Fitting a helical minibinder to shikimate kinase

This site asks a binder to cover the greasy face of a helix while also satisfying the polar side chains and exposed backbone beside it. Burying hydrocarbon is generally favorable, but burying a polar group without a partner has a cost. The target is shikimate kinase from the Cyanobacteriota/Melainabacteria group, and the binder has 69 residues. All the structures here, and every gain, loss or tie, are computed estimates rather than measurements.

Target sequence: MNFYQNSVAIALKKFKHIIGQNMNNIVLVGLMGAGKSTVGKALAKDLKYDFIDIDEEIVKSEKMSINDIFKLKSETYFRELETKTIEKFAQSDNAIISLGGGAFENKKNRTILLNTSKVFYLKASIETLFERIKTDNSRPLLKCDNPKEKLKELLKKREQNYTKAHYTIDANNSLEQIIKDIKGNL

Starting binder: SNNMTREEKKKILKAGQAEIQKLAEERREELRQKGKKNPKQAKYYEKKQEFVREIAEDFMEGLLEDFNQ

A model of the two together, with the target as the first chain:
Amino acid sequence: MNFYQNSVAIALKKFKHIIGQNMNNIVLVGLMGAGKSTVGKALAKDLKYDFIDIDEEIVKSEKMSINDIFKLKSETYFRELETKTIEKFAQSDNAIISLGGGAFENKKNRTILLNTSKVFYLKASIETLFERIKTDNSRPLLKCDNPKEKLKELLKKREQNYTKAHYTIDANNSLEQIIKDIKGNL
Amino acid sequence: SNNMTREEKKKILKAGQAEIQKLAEERREELRQKGKKNPKQAKYYEKKQEFVREIAEDFMEGLLEDFNQ
């Protein structure tokens, strides 16, 4: 048996599969408070697409909240689940896929999603993001001393990858206008 | 060793990288034509072409890394 020859053959098969994909998925990326779930559900209803929230699918499969996964298992464990869940649902067609705020940091996740989907970055000002999340007590950000400053830190860390999305949408706008803007790029 | 000379292994590396390049260019040309036929989606197809090139580079580097192990 030739290990290297088999390794090359596997890589070629995988490469050919990845570059040949033609799914009609829509992916929403952005920080918490950008409206990914709200926009995603409304858009899915409008287009008659399935709506998939990756974080919700992880919670469903693990029977455990995201916060508890981080606390009781680890962030590394969560990120492995996240990638596996993305791999699974990226094989959908006619789906709206909403990502957790950190999912697009991972190059493997970006690779899968940019090839299988039209990816939209929902960009909003820190003020808009904070206003939208301050009534949601389930968010880990609301448990820190300075939530607005934490949002600034996350944005600074993540935006270089969010801008690798195919489209950037002004998410400061109303839900109706955001959906109209996304549909204009379909 | 496990049944292959380094020279045979190197020929397989180069053939694999050449095949990746060929497949990438064929796909990029297909996407280029789709962009021309679908002006409203031209930006999407342009970015997808760039992505195919980037993935091809990643796979060719991966073959080289495996070769050096």

Each round makes substitutions in the template, meaning the best binder so far, and is judged against it.

Round 1 tries K47→M in the binder's second helix, where the lysine rests against target H166. Predicted affinity is essentially unchanged, so the template stays. Methionine makes the same contact, suggesting that it depends on the hydrocarbon stem more than the charge.

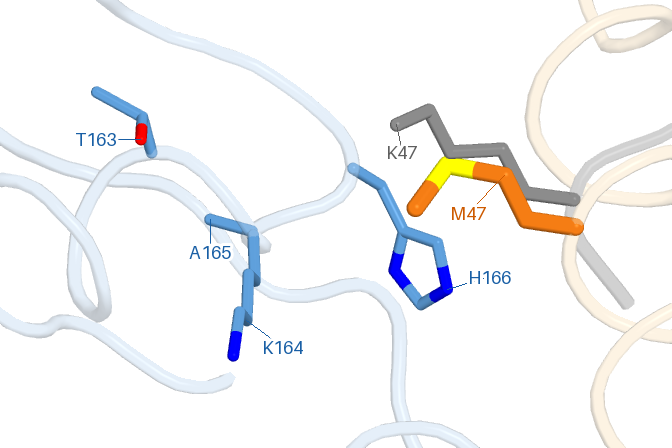
K47→M beside target T163, K164, A165 and H166, with the old side chain gray, the new one orange and target residues blue. Here and below, any dashes link polar atoms that lie close in one sampled model; the discussion ignores those that don't recur across predictions.

Round 2 combines K43→R and F59→Y, both in the second helix. K43 only grazes target H166, while F59 lies against target A11, K14, F15 and I18. Predicted affinity rises, and this becomes the template. R43 hydrogen-bonds to the backbone of target A165 and H166, and Y59 keeps most of the old ring's contacts. Arginine's guanidinium group suits exposed carbonyls, which is a plausible explanation, but neither substitution is tested alone.

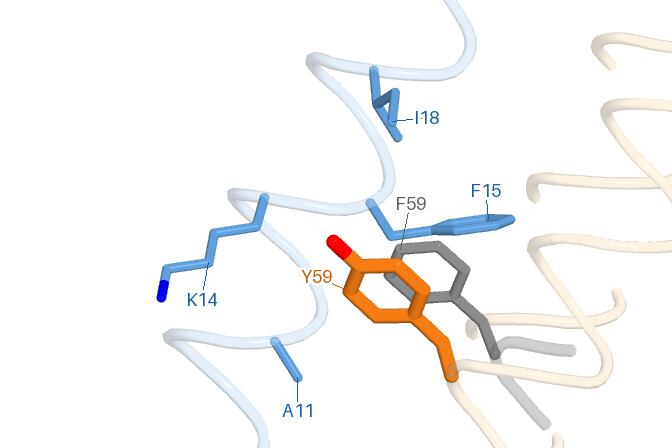
F59→Y with target A11, K14, F15 and I18.

Round 3 pairs N2→D with D66→G, near opposite ends of the binder. N2 has no lasting target contact, and D66 just brushes target S7. The pair leaves predicted affinity about level and is not kept. D2 also makes no stable contact and G66 hardly reaches target Y4, so there is probably little to gain or lose.

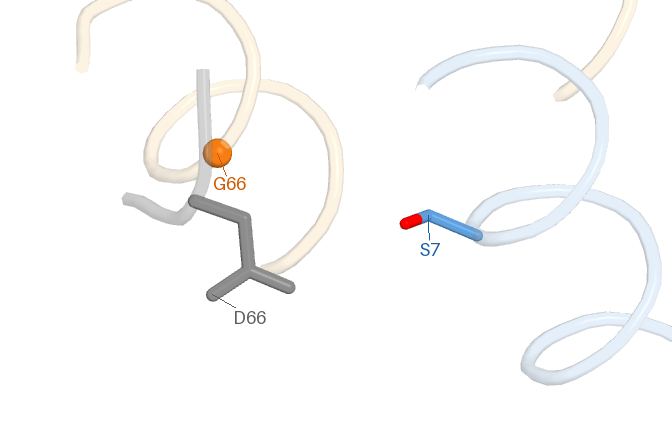
D66→G near target S7.

Round 4 brings G16→A in the first helix and E54→N in the second. G16 makes glancing contact with target V8 and L12, and E54 has no consistent partner. Predicted affinity falls, so the template stands. The new methyl meets target L12 and N54 remains unengaged, while binder K9 loses a hydrogen bond to target Y4 and binder A24 leaves target F15. The methyl may nudge the first helix, or asparagine, a weaker helix former, may unsettle the second.

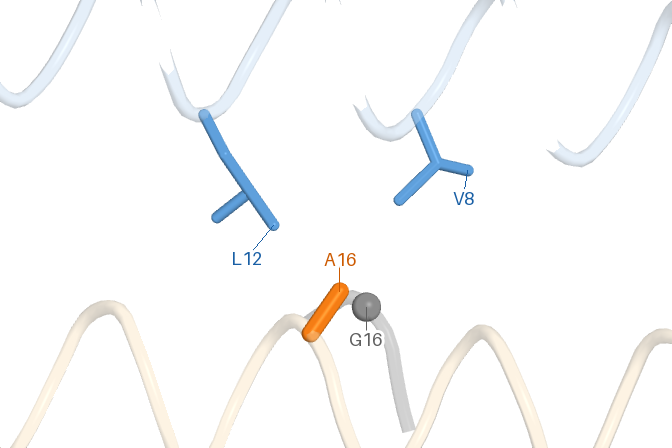
G16→A with target V8 and L12.

Round 5 tests F51→A alone, midway along the second helix, where the ring contacts target I18, T111 and N115. The result is a large rise in predicted affinity, and A51 joins R43 and Y59 in the template. Alanine sits against target L114 and N115. Elsewhere, binder Q41 gains hydrogen bonds to target Y167 and the N185 backbone, and binder E54 reaches target K107. The likely reading is that the ring is too bulky here, and removing it lets the helix settle better.

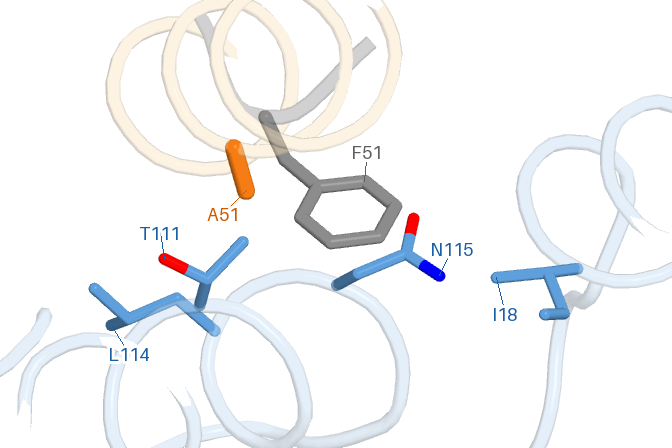
F51→A with target I18, T111, L114 and N115.

Round 6 puts K9→Y and R27→Y into the first helix. K9 lies against target Y4 and hydrogen-bonds to it. R27 touches target I19 and G20, and hydrogen-bonds to N22 and the backbone of I19 and Q21. Predicted affinity falls, and both are discarded. Y9 touches Y4 without the bond, Y27 holds on to I19 only, and binder K48 loses its bond to the target Q21 backbone. A rigid ring may fit poorly beside this loop, though the pairing leaves the cause uncertain.

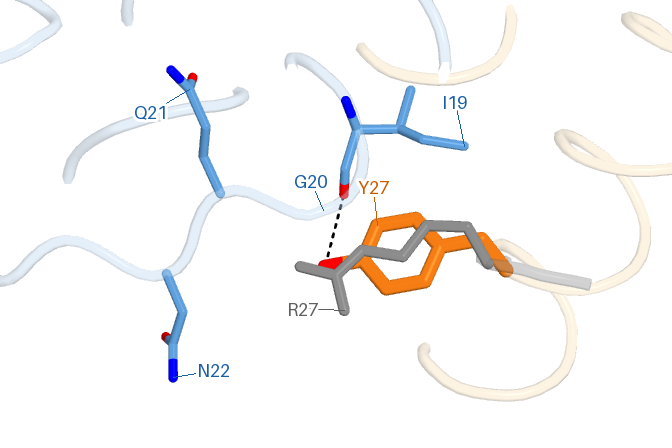
R27→Y with target I19, G20, Q21 and N22.

Round 7 is K9→Q, replacing the lysine that touches and hydrogen-bonds to target Y4. There is no appreciable shift in predicted affinity, and K9 stays. Glutamine reproduces both interactions, so the positive charge appears unnecessary.

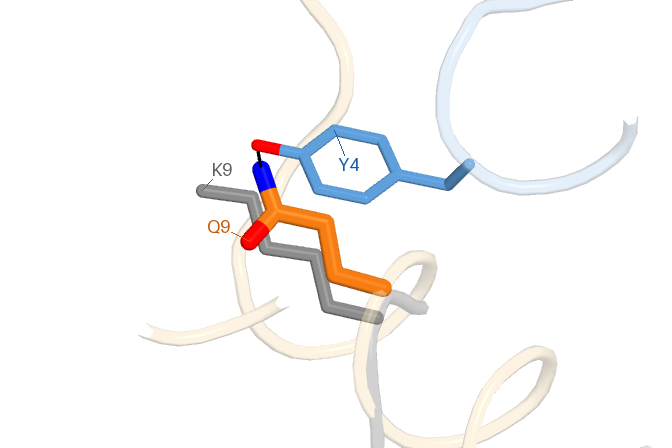
K9→Q beside target Y4.

Round 8 reverses a charge with E54→R. In the current template, the glutamate leans on target K107 and hydrogen-bonds to target T111. Predicted affinity holds about steady, and the template is retained. R54 still touches K107 but gives up the bond and brings positive charge close to target K107 and R110. Solvent may screen the repulsion, but the contacts alone don't explain the tolerance.

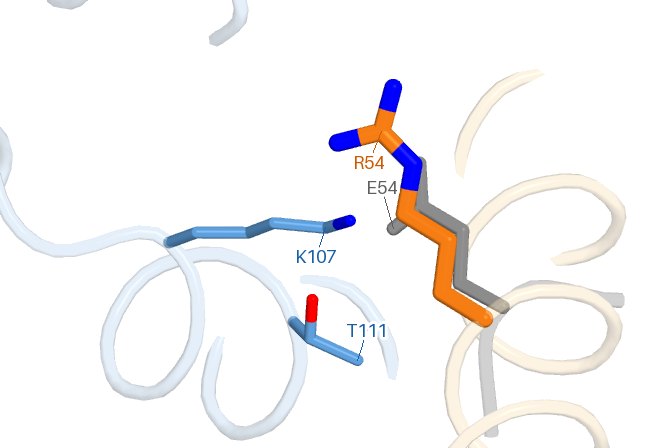
E54→R with target K107 and T111.

Round 9 changes the end of the second helix with D66→L and F67→H. D66 scarcely meets target S7, while F67 covers target Y4 and V8. The two designs come out similar in predicted affinity, so neither substitution is adopted. L66 contacts Y4 and S7, and H67 hydrogen-bonds to Y4 but lets go of V8. Binder K9 also loses its bond to Y4, so gains and losses may cancel.

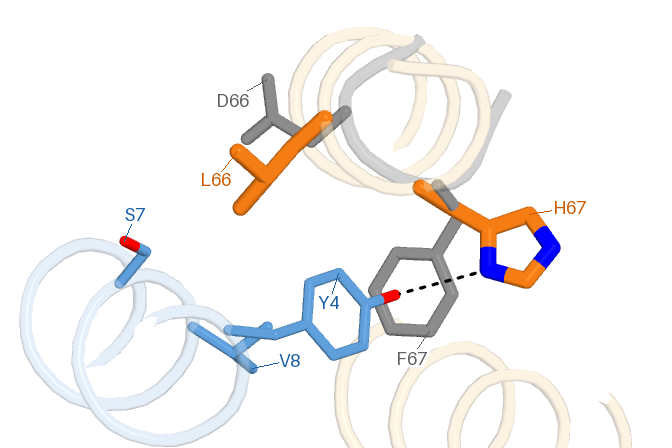
D66→L and F67→H with target Y4, S7 and V8.

Round 10 makes R27→K, at the arginine bonded to target I19, Q21 and N22. Predicted affinity barely moves, and R27 remains. Lysine touches I19 but forms none of those hydrogen bonds. They may be worth little more than the bonds to water that they replace.

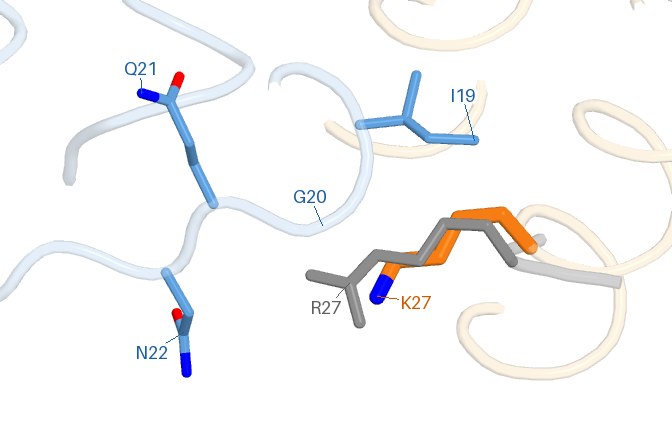
R27→K with target I19, G20, Q21 and N22.

Round 11 couples A51→H with I55→S, one helical turn apart. A51 touches target L114 and N115, and I55 nestles among target F15, I18, T111 and N115. Predicted affinity falls sharply, and the pair is dropped. H51 contacts L114 and bonds to the target K164 backbone, while S55 bonds to N115 but loses the isoleucine's packing. Binder R43 also loses its bonds to the backbone of target T163, A165 and H166. Renewed bulk at 51 and lost hydrophobic cover at 55 could both contribute.

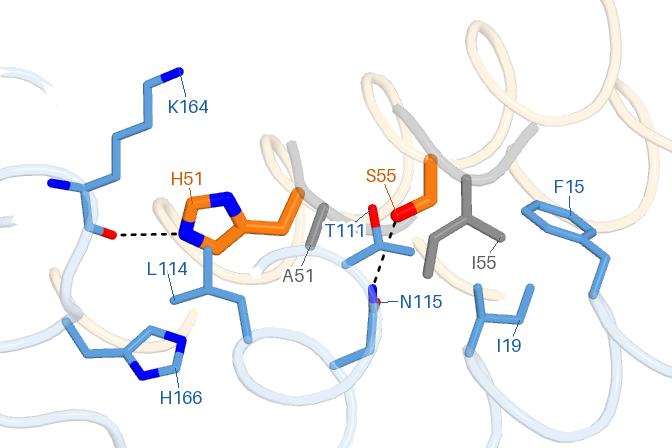
A51→H and I55→S with target F15, I19, T111, L114, N115, K164 and H166.

Round 12 introduces R43→T and Y44→N early in the second helix. R43 bonds to the backbone of target T163, A165 and H166, and Y44 lies across target K118 and H166. A steep fall in predicted affinity follows, leaving the template in place. Neither replacement keeps a stable contact, and binder Q41 loses its bonds to target Y167 and N185. The shorter side chains probably cannot reach, releasing this end of the helix, though their separate shares are unknown.

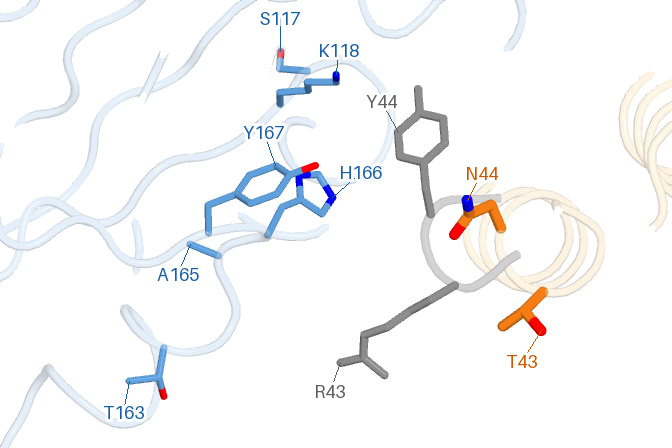
R43→T and Y44→N with target S117, K118, T163, A165, H166 and Y167.

Round 13 applies E54→A and I55→T. E54 engages target K107 and T111, and I55 contacts target F15, I18, T111 and N115. Here predicted affinity falls, and neither is carried forward. A54 only skims T111. T55 bonds to N115 and touches F15, I19 and T111, but misses I18, and binder R43 again loses backbone bonds. Since 54 tolerates arginine, the smaller, more polar residue at 55 is the likelier cause, though it is not isolated.

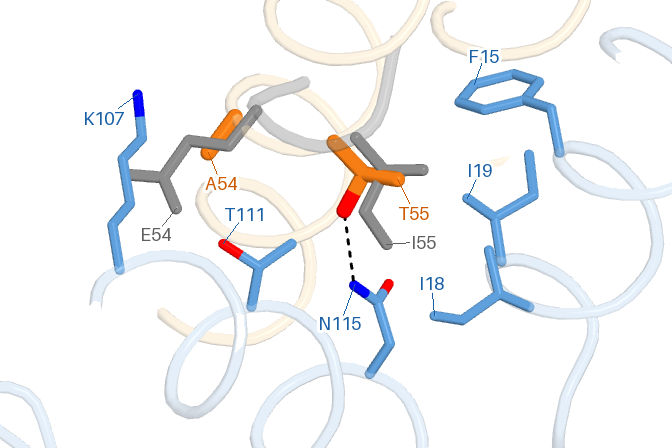
E54→A and I55→T with target F15, I18, I19, K107, T111 and N115.

Round 14 joins K9→Y to K47→I. K9 touches and bonds to target Y4, and K47 rests on target H166. Predicted affinity is much the same, so the template is unchanged. Y9 contacts target N2 and Y4, and I47 contacts target L114 and H166. Unless these substitutions offset each other, Y9 is tolerated, which points toward Y27 as the liability in round 6.

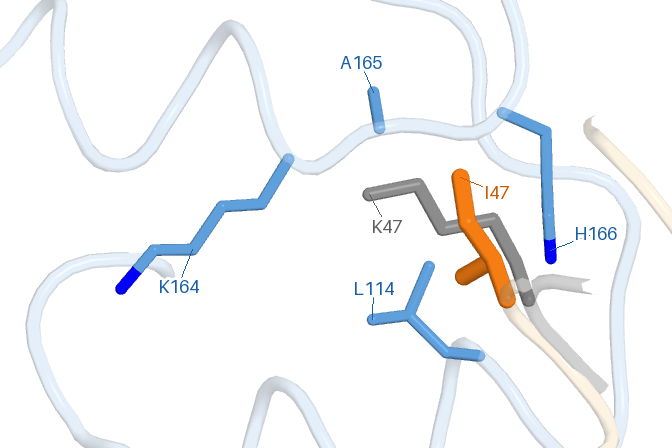
K47→I with target L114, K164, A165 and H166.

Round 15 tries R27→E, replacing the arginine that touches target I19 and G20 and bonds to I19, Q21 and N22. Predicted affinity stays roughly where it was, and the template keeps R27. Like lysine, glutamate retains only the I19 contact. A flexible stem seems sufficient here, whichever charge it carries.

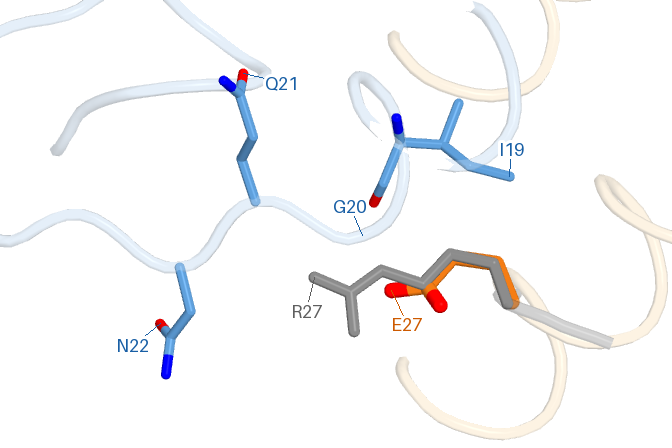
R27→E with target I19, G20, Q21 and N22.

The best design overall is the template from round 5, carrying K43→R, F51→A and F59→Y. Its predicted affinity is far above that of the start, and its interface is modelled with confidence.

Final binder: SNNMTREEKKKILKAGQAEIQKLAEERREELRQKGKKNPKQARYYEKKQEAVREIAEDYMEGLLEDFNQ

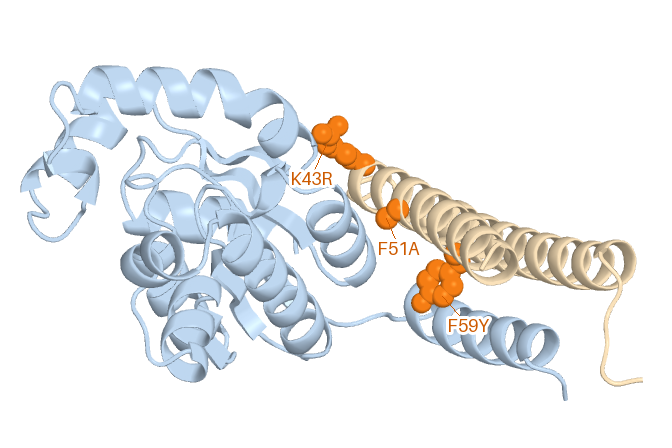
The whole final complex, with the target pale blue, the binder pale orange and side chains that differ from the start as orange spheres.

For this target, the predictions favor hydrophobic cover over the helix bearing F15, supplied by binder I20, L23, A24, V52, I55, A56 and Y59 and extended toward target Y4 and V8 by L63 and F67. Most of these are not varied, so their roles are read from the structure. The clearest preference is for a small side chain at binder 51, facing target L114 and N115. Paired substitutions also support a substantial hydrophobe at 55, and arginine at 43 with tyrosine at 44, reaching the target's T163 to H166 backbone and K118.

Binder positions 9, 47 and 66 appear permissive, and 27 and 54 accept either charge. The predictions argue against bulk at 51 and, less directly, against small polar residues at 55, shortening 43 and 44 together, a ring at 27, and combining G16→A with E54→N.